# Substitutions in a nanobody designed against dUTP diphosphatase

The target was dUTP diphosphatase.

Target sequence: MRIGFKALHPDAVMPKYANDQAAGADLVANIKLTLNNERFTEFTLDPGERKLIKTGVALEMPPGIWAEVRGRSGLAYNQGIAILGGTIDSDYRGDIGVIMLNTGDEPFVVKHGERIAQLVVETYVRGHFVEKAELRETARGEGGFGSTGMAA

Starting nanobody, numbered sequentially along the chain: DVQLVESGGGLVQPGGSLRLSCAASGRINDDYVMGWFRQAPGKEREFIGAIDLEGGIIYYALSEKGRFTISRDNSKNTLYLQMNSLRPEDTAVYYCAAQLLTPNGDPPAEVYWGQGTLVTVSS

The two are predicted to dock like this:
């Protein structure tokens, strides 16, 4: 499947899969700024803080395809970094942002050029919702949240 | 053009606090970076911190955000510098700056400066 890519900045990094088995393509922070010759390539995300981190990546996906911004397991487990939101519709042409939340108890430094998330490209089925007075019965019924047990 | 007007400077005792404001007007929008600098007598202008107006990410110089905090109002037309635990060494003229973000890394646009506001920390 072909997905259009546009670098919104010269040093934006095209999403790349680490290998042929990877489900997600790397998303790289694009946060380099300049003010009066002062260059900024990093900032600190304190415990409990959340920020939108730009990647400089814009995509052109065909209809029926969407992309999900997912966390990297290493950052989540070792640093407590959670990724919020992350639905990228096929008609979105803007800068793909990564909403990072520090759930840990130590500051986390976000650096320009580092991998901060991954992009998972997925198909979707558009539902046609039809109102019904009655729904057909199932074994689960109205059960949820582990209602069928957790036993091996 | 962008116009910047600083206010809130004055005389304060050591250990005190002051909140500086920078009102921005003119052709300023989310494509700008804003920041605070200061210049003590006989010294070079020193960077304090900057904010990316679009994303709201704040960058601080080596002076930690523990004493100085940058914020802005919801209109993004006013930038603040909250200064706590002030020391005589913080005496300086404080300047607000704004510069158009160049996404390609091209040579920076011209920097707009305010006239400055004097902060004096003395007993």
């Amino acid at each position: 499947m072909r997905i259009g890519f546009k670098a919104l900045h010269p040093d934006a990094v095209m999403p790349k899969y680490a290998n042929d088995q990877a489900a997600g393509a790397d998303l790289v922070a694009n946060i380099k700024l300049t003010l009066n010759n002062e260059r900024f390539t990093e900032f600190t995300l304190d415990p409990g803080e959340r920020k939108l981190i730009k990647t400089g990546v814009a995509l052109e996906m065909p209809p029926g395809i969407w992309a999900e911004v997912r966390g990297r397991s290493g950052l989540a487990y070792n640093q407590g970094i959670a990724i919020l939101g992350g639905t990228i519709d096929s008609d979105y042409r803007g800068d793909i942002g990564v909403i990072m939340l520090n759930t840990g108890d130590e500051p986390f430094v976000v650096k320009h050029g580092e991998r901060i998330a991954q992009l998972v490209v997925e198909t979707y089925v558009r539902g046609h919702f039809v109102e019904k007075a009655e729904l057909r019965e199932t074994a689960r019924g109205e059960g949820g949240f582990g209602s069928t047990g957790m036993a091996a | 053009d962008v116009q910047l007007v600083e206010s809130g400077g004055g005389l304060v005792q050591p250990g005190g606090s002051l909140r500086l404001s920078c009102a921005a007007s003119g052709r300023i929008n989310d494509d700008y970076v804003m920041g605070w600098f200061r210049q003590a007598p006989g010294k070079e202008r020193e960077f304090i911190g900057a904010i990316d107006l679009e994303g709201g990410i704040i960058y601080y110089a080596l002076s930690e955000k523990g004493r100085f905090t940058i914020s802005r109002d919801n209109s993004k037309n006013t930038l603040y510098l909250q200064m706590n635990s002030l020391r005589p060494e913080d005496t300086a003229v404080y300047y607000c700056a704004a510069q158009l973000l160049t996404p390609n890394g091209d040579p920076p646009a011209e920097v707009y400066w305010g006239q400055g506001t004097l902060v004096t920390v003395s007993s």

All structures and binding outcomes described here came from computational prediction, and none was measured.

## The CDR2 and CDR3 contacts

The first mutant, Ile58→Val in the nanobody's CDR2, was predicted to be neutral. Both side chains only grazed target Phe43, so the missing methyl group probably contributed little. The starting design remained the parent sequence, the best design so far and the basis for the next mutant.

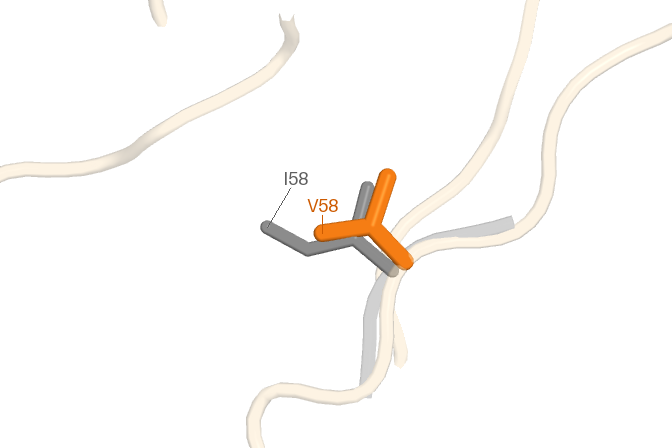
Ile58→Val, with the old side chain in gray and the new one in orange; target residues, blue in other close-ups, were too distant to be drawn. The close-ups each come from a single predicted structure, whose polar contacts are dashed; the discussion ignores those that don't recur across predictions.

The CDR3 mutant Gln99→Arg/Pro108→Tyr ranked worse and was discarded. Gln99 had rested against target Leu35 and hydrogen-bonded to the backbone of target Asn36. Arg99 exchanged these contacts for a hydrogen bond to the backbone of target Thr34, while position 108 stayed at the fringe of target Asn37. A long, charged arginine may have fitted less well than a neutral amide, but neither substitution was tested alone.

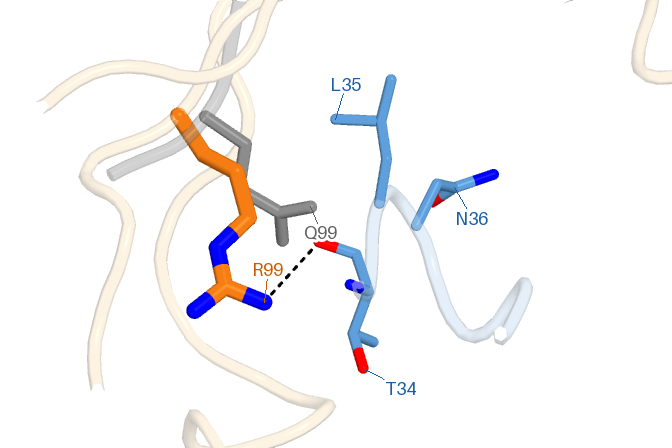
Gln99→Arg beside target Thr34, Leu35 and Asn36.

Ile57→Leu/Asn104→Tyr was predicted to be tolerated, without gain, and was not retained. In CDR2, Ile57 had contacted target Phe43, whereas Leu57 also reached target Ile31, Lys51 and Ile53. In CDR3, Tyr104 kept the contact with target Pro10 and added target Lys32. Touching more of the target did not in itself make a better design.

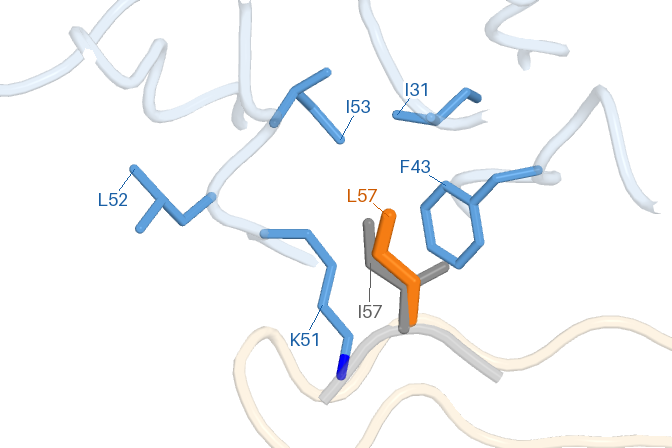
Ile57→Leu among target Ile31, Phe43, Lys51, Leu52 and Ile53.

## Around target Leu33 and Leu35

With Ile58→Val/Leu101→Ile, the modelled interface improved, and both substitutions entered the parent sequence. Val58 remained marginal to target Phe43, and Ile101 in CDR3 lay against target Leu33, as leucine had. Elsewhere, nanobody Ile57 gained contact with target Lys51, and nanobody Val33 lost contact with target Leu33. Because Val58 alone had been neutral, the gain probably came from Ile101 or from the pairing. Isoleucine branches closer to the backbone than leucine and may have fitted this hydrophobic strand residue better.

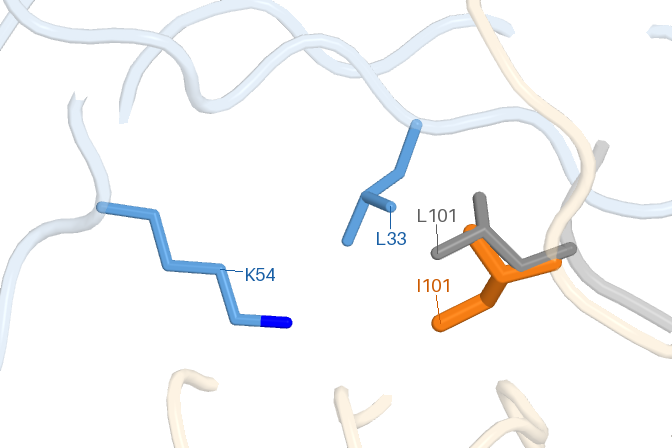
Leu101→Ile with target Leu33 and Lys54.

Asp52→Asn in CDR2 was computed to be favorable and was carried forward. Both residues lay against target Leu33. In CDR3, Pro103 gained contact with target Pro10, and Asn104 formed a hydrogen bond to target Lys32. Asparagine has nearly the shape of aspartate without the charge, so it plausibly cost less to shield from water beside a leucine.

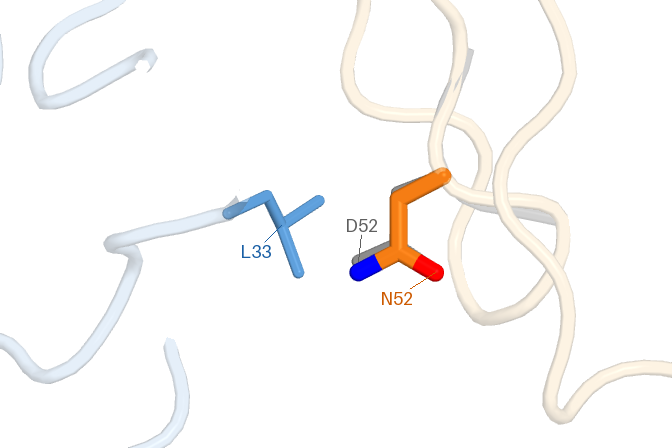
Asp52→Asn next to target Leu33.

The CDR1 mutant Met34→Phe/Gly35→Tyr was predicted to be severely damaging and was rejected. Both original residues had only brushed target Leu35, and the mutant could not be placed on the target with confidence. In nanobodies, the side chain corresponding to Met34 usually points into the core, and a glycine may leave little room for a ring. The aromatic pair could therefore have disturbed the fold or crowded the interface, although their separate effects were unknown.

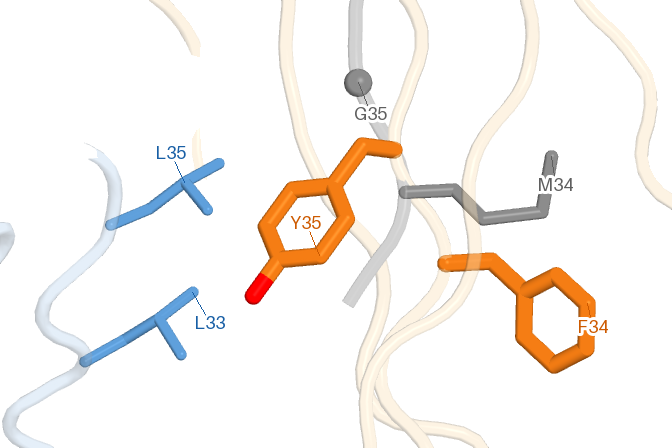
Met34→Phe/Gly35→Tyr with target Leu33 and Leu35.

## CDR2 along the target strands

Gly56→Tyr ranked far worse than the parent sequence and was dropped. The backbone hydrogen bond from this CDR2 position to target Lys51 persisted, so the contacts did not explain the decline. Glycine readily adopts backbone angles that strain most other residues, and the loop may have accommodated a bulky tyrosine poorly.

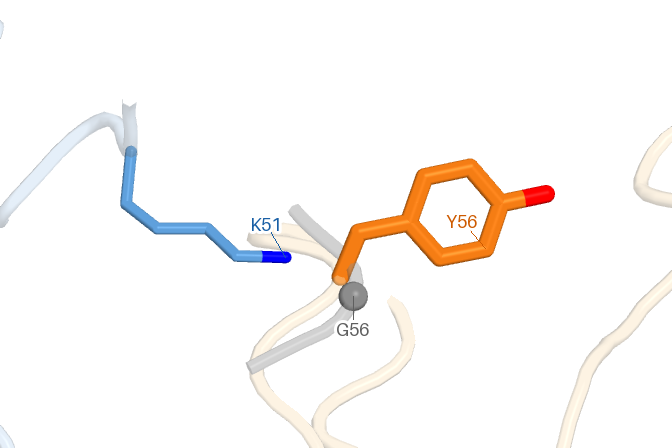
Gly56→Tyr beside target Lys51.

Tyr59→Leu, also in CDR2, was predicted to be strongly deleterious and was set aside. Tyr59 had nestled against target Leu33, Phe40, Glu42 and Phe43 while hydrogen-bonding to the backbone of target Ile31. Leucine kept the packing partners but lost that bond, and the bond between nanobody Asn104 and target Lys32 also disappeared. This mutant alone could not distinguish the loss of hydrogen bonding from the loss of the ring.

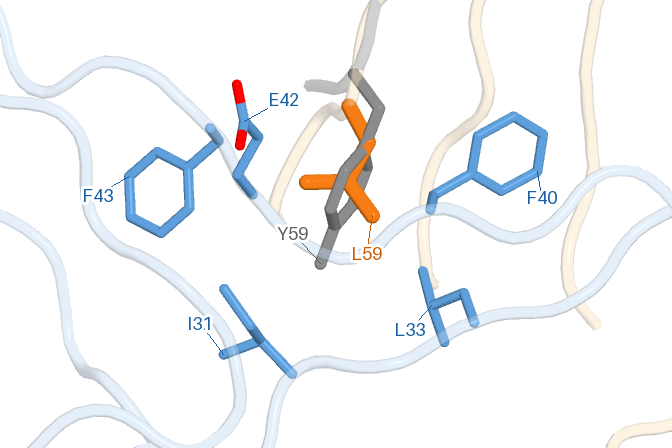
Tyr59→Leu among target Ile31, Leu33, Phe40, Glu42 and Phe43.

Tyr59→Phe was computed to be neutral, and the parent sequence kept its tyrosine. Phenylalanine lost the same hydrogen bonds as leucine, but contacted target Ile31 as well as Leu33, Phe40, Glu42 and Phe43. Nanobody Ile57 also regained contact with target Lys51. The comparison suggested that the hydroxyl was dispensable, and that a broad, flat ring filled this largely hydrophobic site in a way leucine could not.

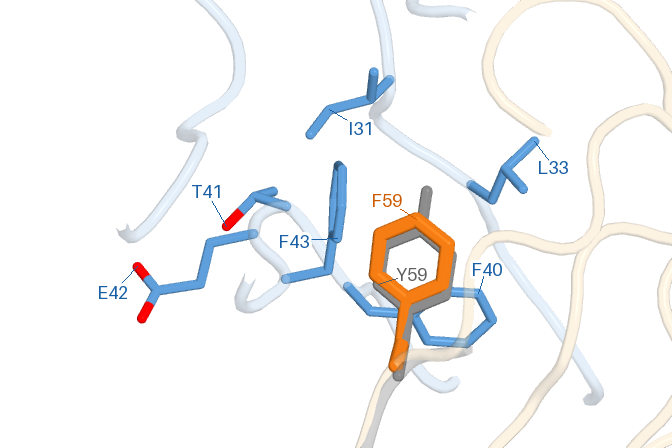
Tyr59→Phe with target Ile31, Leu33 and Phe40 through Phe43.

## Target Lys54 and the Pro10 loop

The modelled interface deteriorated with Glu54→Gln/Pro103→Ser, and neither substitution was kept. In CDR2, the salt bridge from Glu54 to target Lys54 gave way to a hydrogen bond and packing from Gln54. In CDR3, Pro103 had leaned on target Pro10, whereas serine only skimmed target His9 and Pro10. Nanobody Asn104 also lost its bond to target Lys32. Removing the charge pair was a plausible cause, but so was removing the rigid proline.

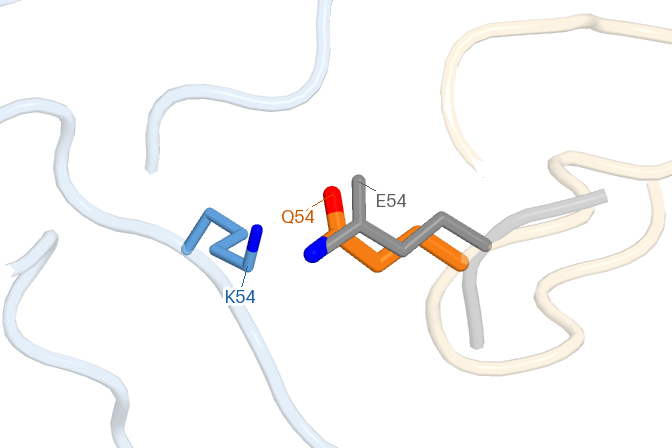
Glu54→Gln beside target Lys54.

On its own, Asn104→Tyr ranked level with the parent sequence and was not adopted. The hydrogen bond to target Lys32 was replaced by contact with target Pro10. Nanobody Ile57 gained target Lys51, while nanobody Gln99 and Pro103 lost their packing against target Leu35 and Pro10, respectively. As in the earlier double mutant, position 104 appeared to accept either an amide or a ring.

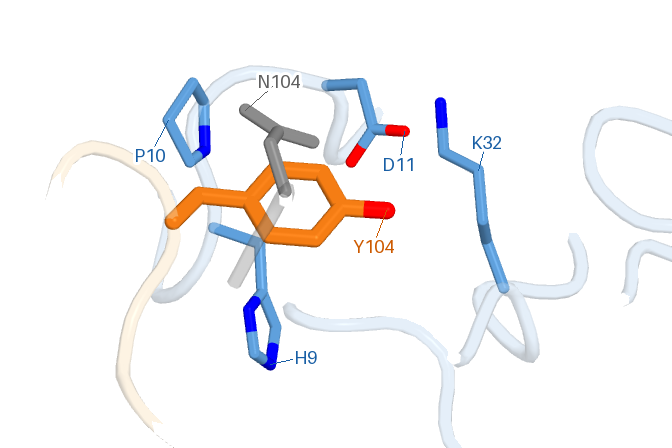
Asn104→Tyr near target His9, Pro10, Asp11 and Lys32.

## The CDR2 turn and the CDR3 periphery

Gly56→Glu was computed to be unfavorable, though less so than tyrosine, and glycine stayed. The backbone hydrogen bond to target Lys51 again survived, but nanobody Pro103 lost target Pro10 and nanobody Asn104 lost its bond to target Lys32. No salt bridge to target Lys51 appeared, so the added charge apparently did not repay the cost of replacing glycine.

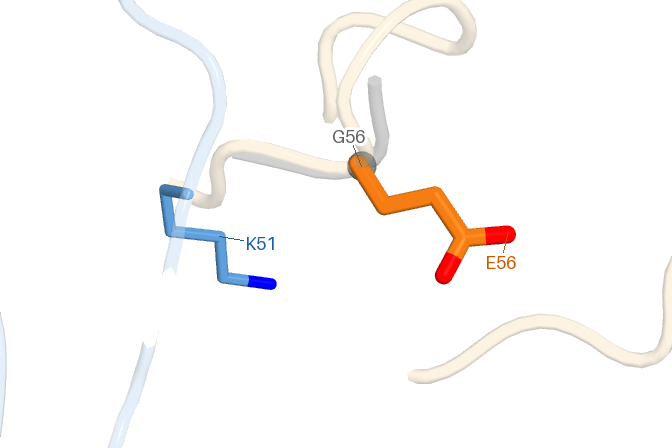
Gly56→Glu beside target Lys51.

At the neighboring position, Gly55→Thr was predicted to be advantageous and joined the parent sequence. Glycine had made only glancing contact with target Lys51, and threonine extended this light touch to target Leu52 and Lys54. Nanobody Ile57 gained contact with target Lys51, while nanobody Asn52 and Pro103 lost target Leu33 and Pro10, respectively. These shifts offered no clear explanation, although the β-branched threonine may have steadied the turn.

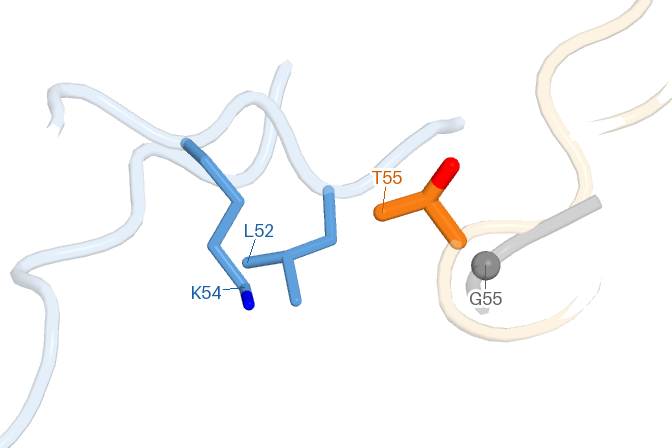
Gly55→Thr with target Leu52 and Lys54.

Asp106→Gly in CDR3 left the ranking essentially unchanged and was not carried forward. Neither residue made a persistent contact with the target, although nanobody Asn52 regained target Leu33 in the mutant. The result was consistent with a position outside the binding surface.

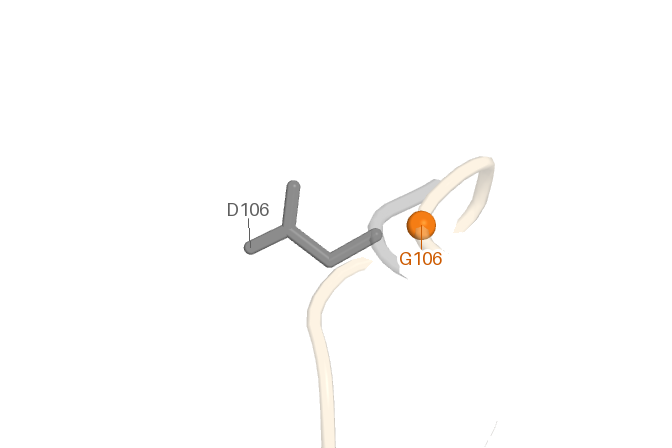
Asp106→Gly, with no target residue near enough to be drawn.

Gly56→Asn was predicted to be tolerated but did not displace the parent sequence. The backbone hydrogen bond to target Lys51 remained, nanobody framework Lys65 gained a hydrogen bond to target Thr44, and nanobody Tyr59 lost contact with target Phe43. Asparagine adopts glycine-like backbone angles more readily than tyrosine or glutamate, which could account for all three results at position 56. However, only asparagine was tested beside Thr55, so the background may also have mattered.

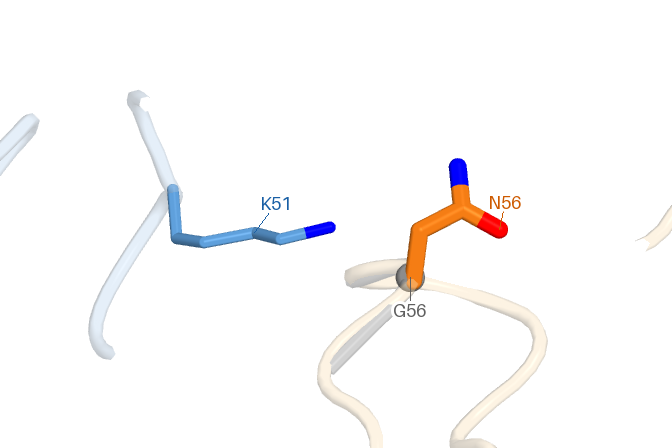
Gly56→Asn beside target Lys51.

## The whole interface

The best design carried Asp52→Asn/Gly55→Thr/Ile58→Val/Leu101→Ile. It ranked far better than the starting nanobody, and its interface was predicted with confidence.

Final sequence: DVQLVESGGGLVQPGGSLRLSCAASGRINDDYVMGWFRQAPGKEREFIGAINLETGIVYYALSEKGRFTISRDNSKNTLYLQMNSLRPEDTAVYYCAAQLITPNGDPPAEVYWGQGTLVTVSS

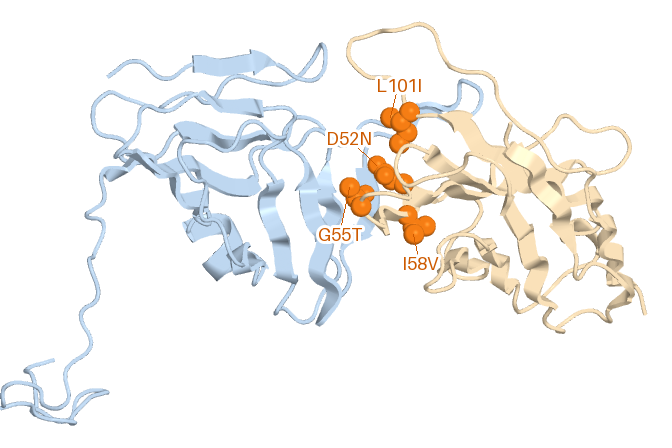
The final complex, with the target in pale blue, the nanobody in pale orange and the side chains that differed from the start as orange spheres.

The predictions favored a binder that covered the target's hydrophobic strand residues Leu33, Leu35, Phe40 and Phe43. The clearest preference was for an aromatic ring at nanobody position 59, where tyrosine or phenylalanine served. Near target Leu33, neutral Asn52 was preferred to aspartate, and Ile101 probably to leucine. Nanobody Val33, Phe37, Phe47, Ala50 and Ile57 completed this cover, while Val111 and Trp113 met target Asn36. Of these supporting residues, only Ile57 was varied.

Along the target strand from Lys51 to Lys54, the predictions favored threonine at nanobody position 55 and glycine or asparagine at 56. They also supported keeping Glu54 for its salt bridge to target Lys54 and Gln99 for its hydrogen bond to the backbone of target Asn36, although that evidence came from double mutants. Nanobody positions 58, 104 and 106 were indifferent to the substitutions tried. The changes to avoid, by these predictions, were leucine at 59, tyrosine or glutamate at 56, and paired aromatic residues at 34 and 35.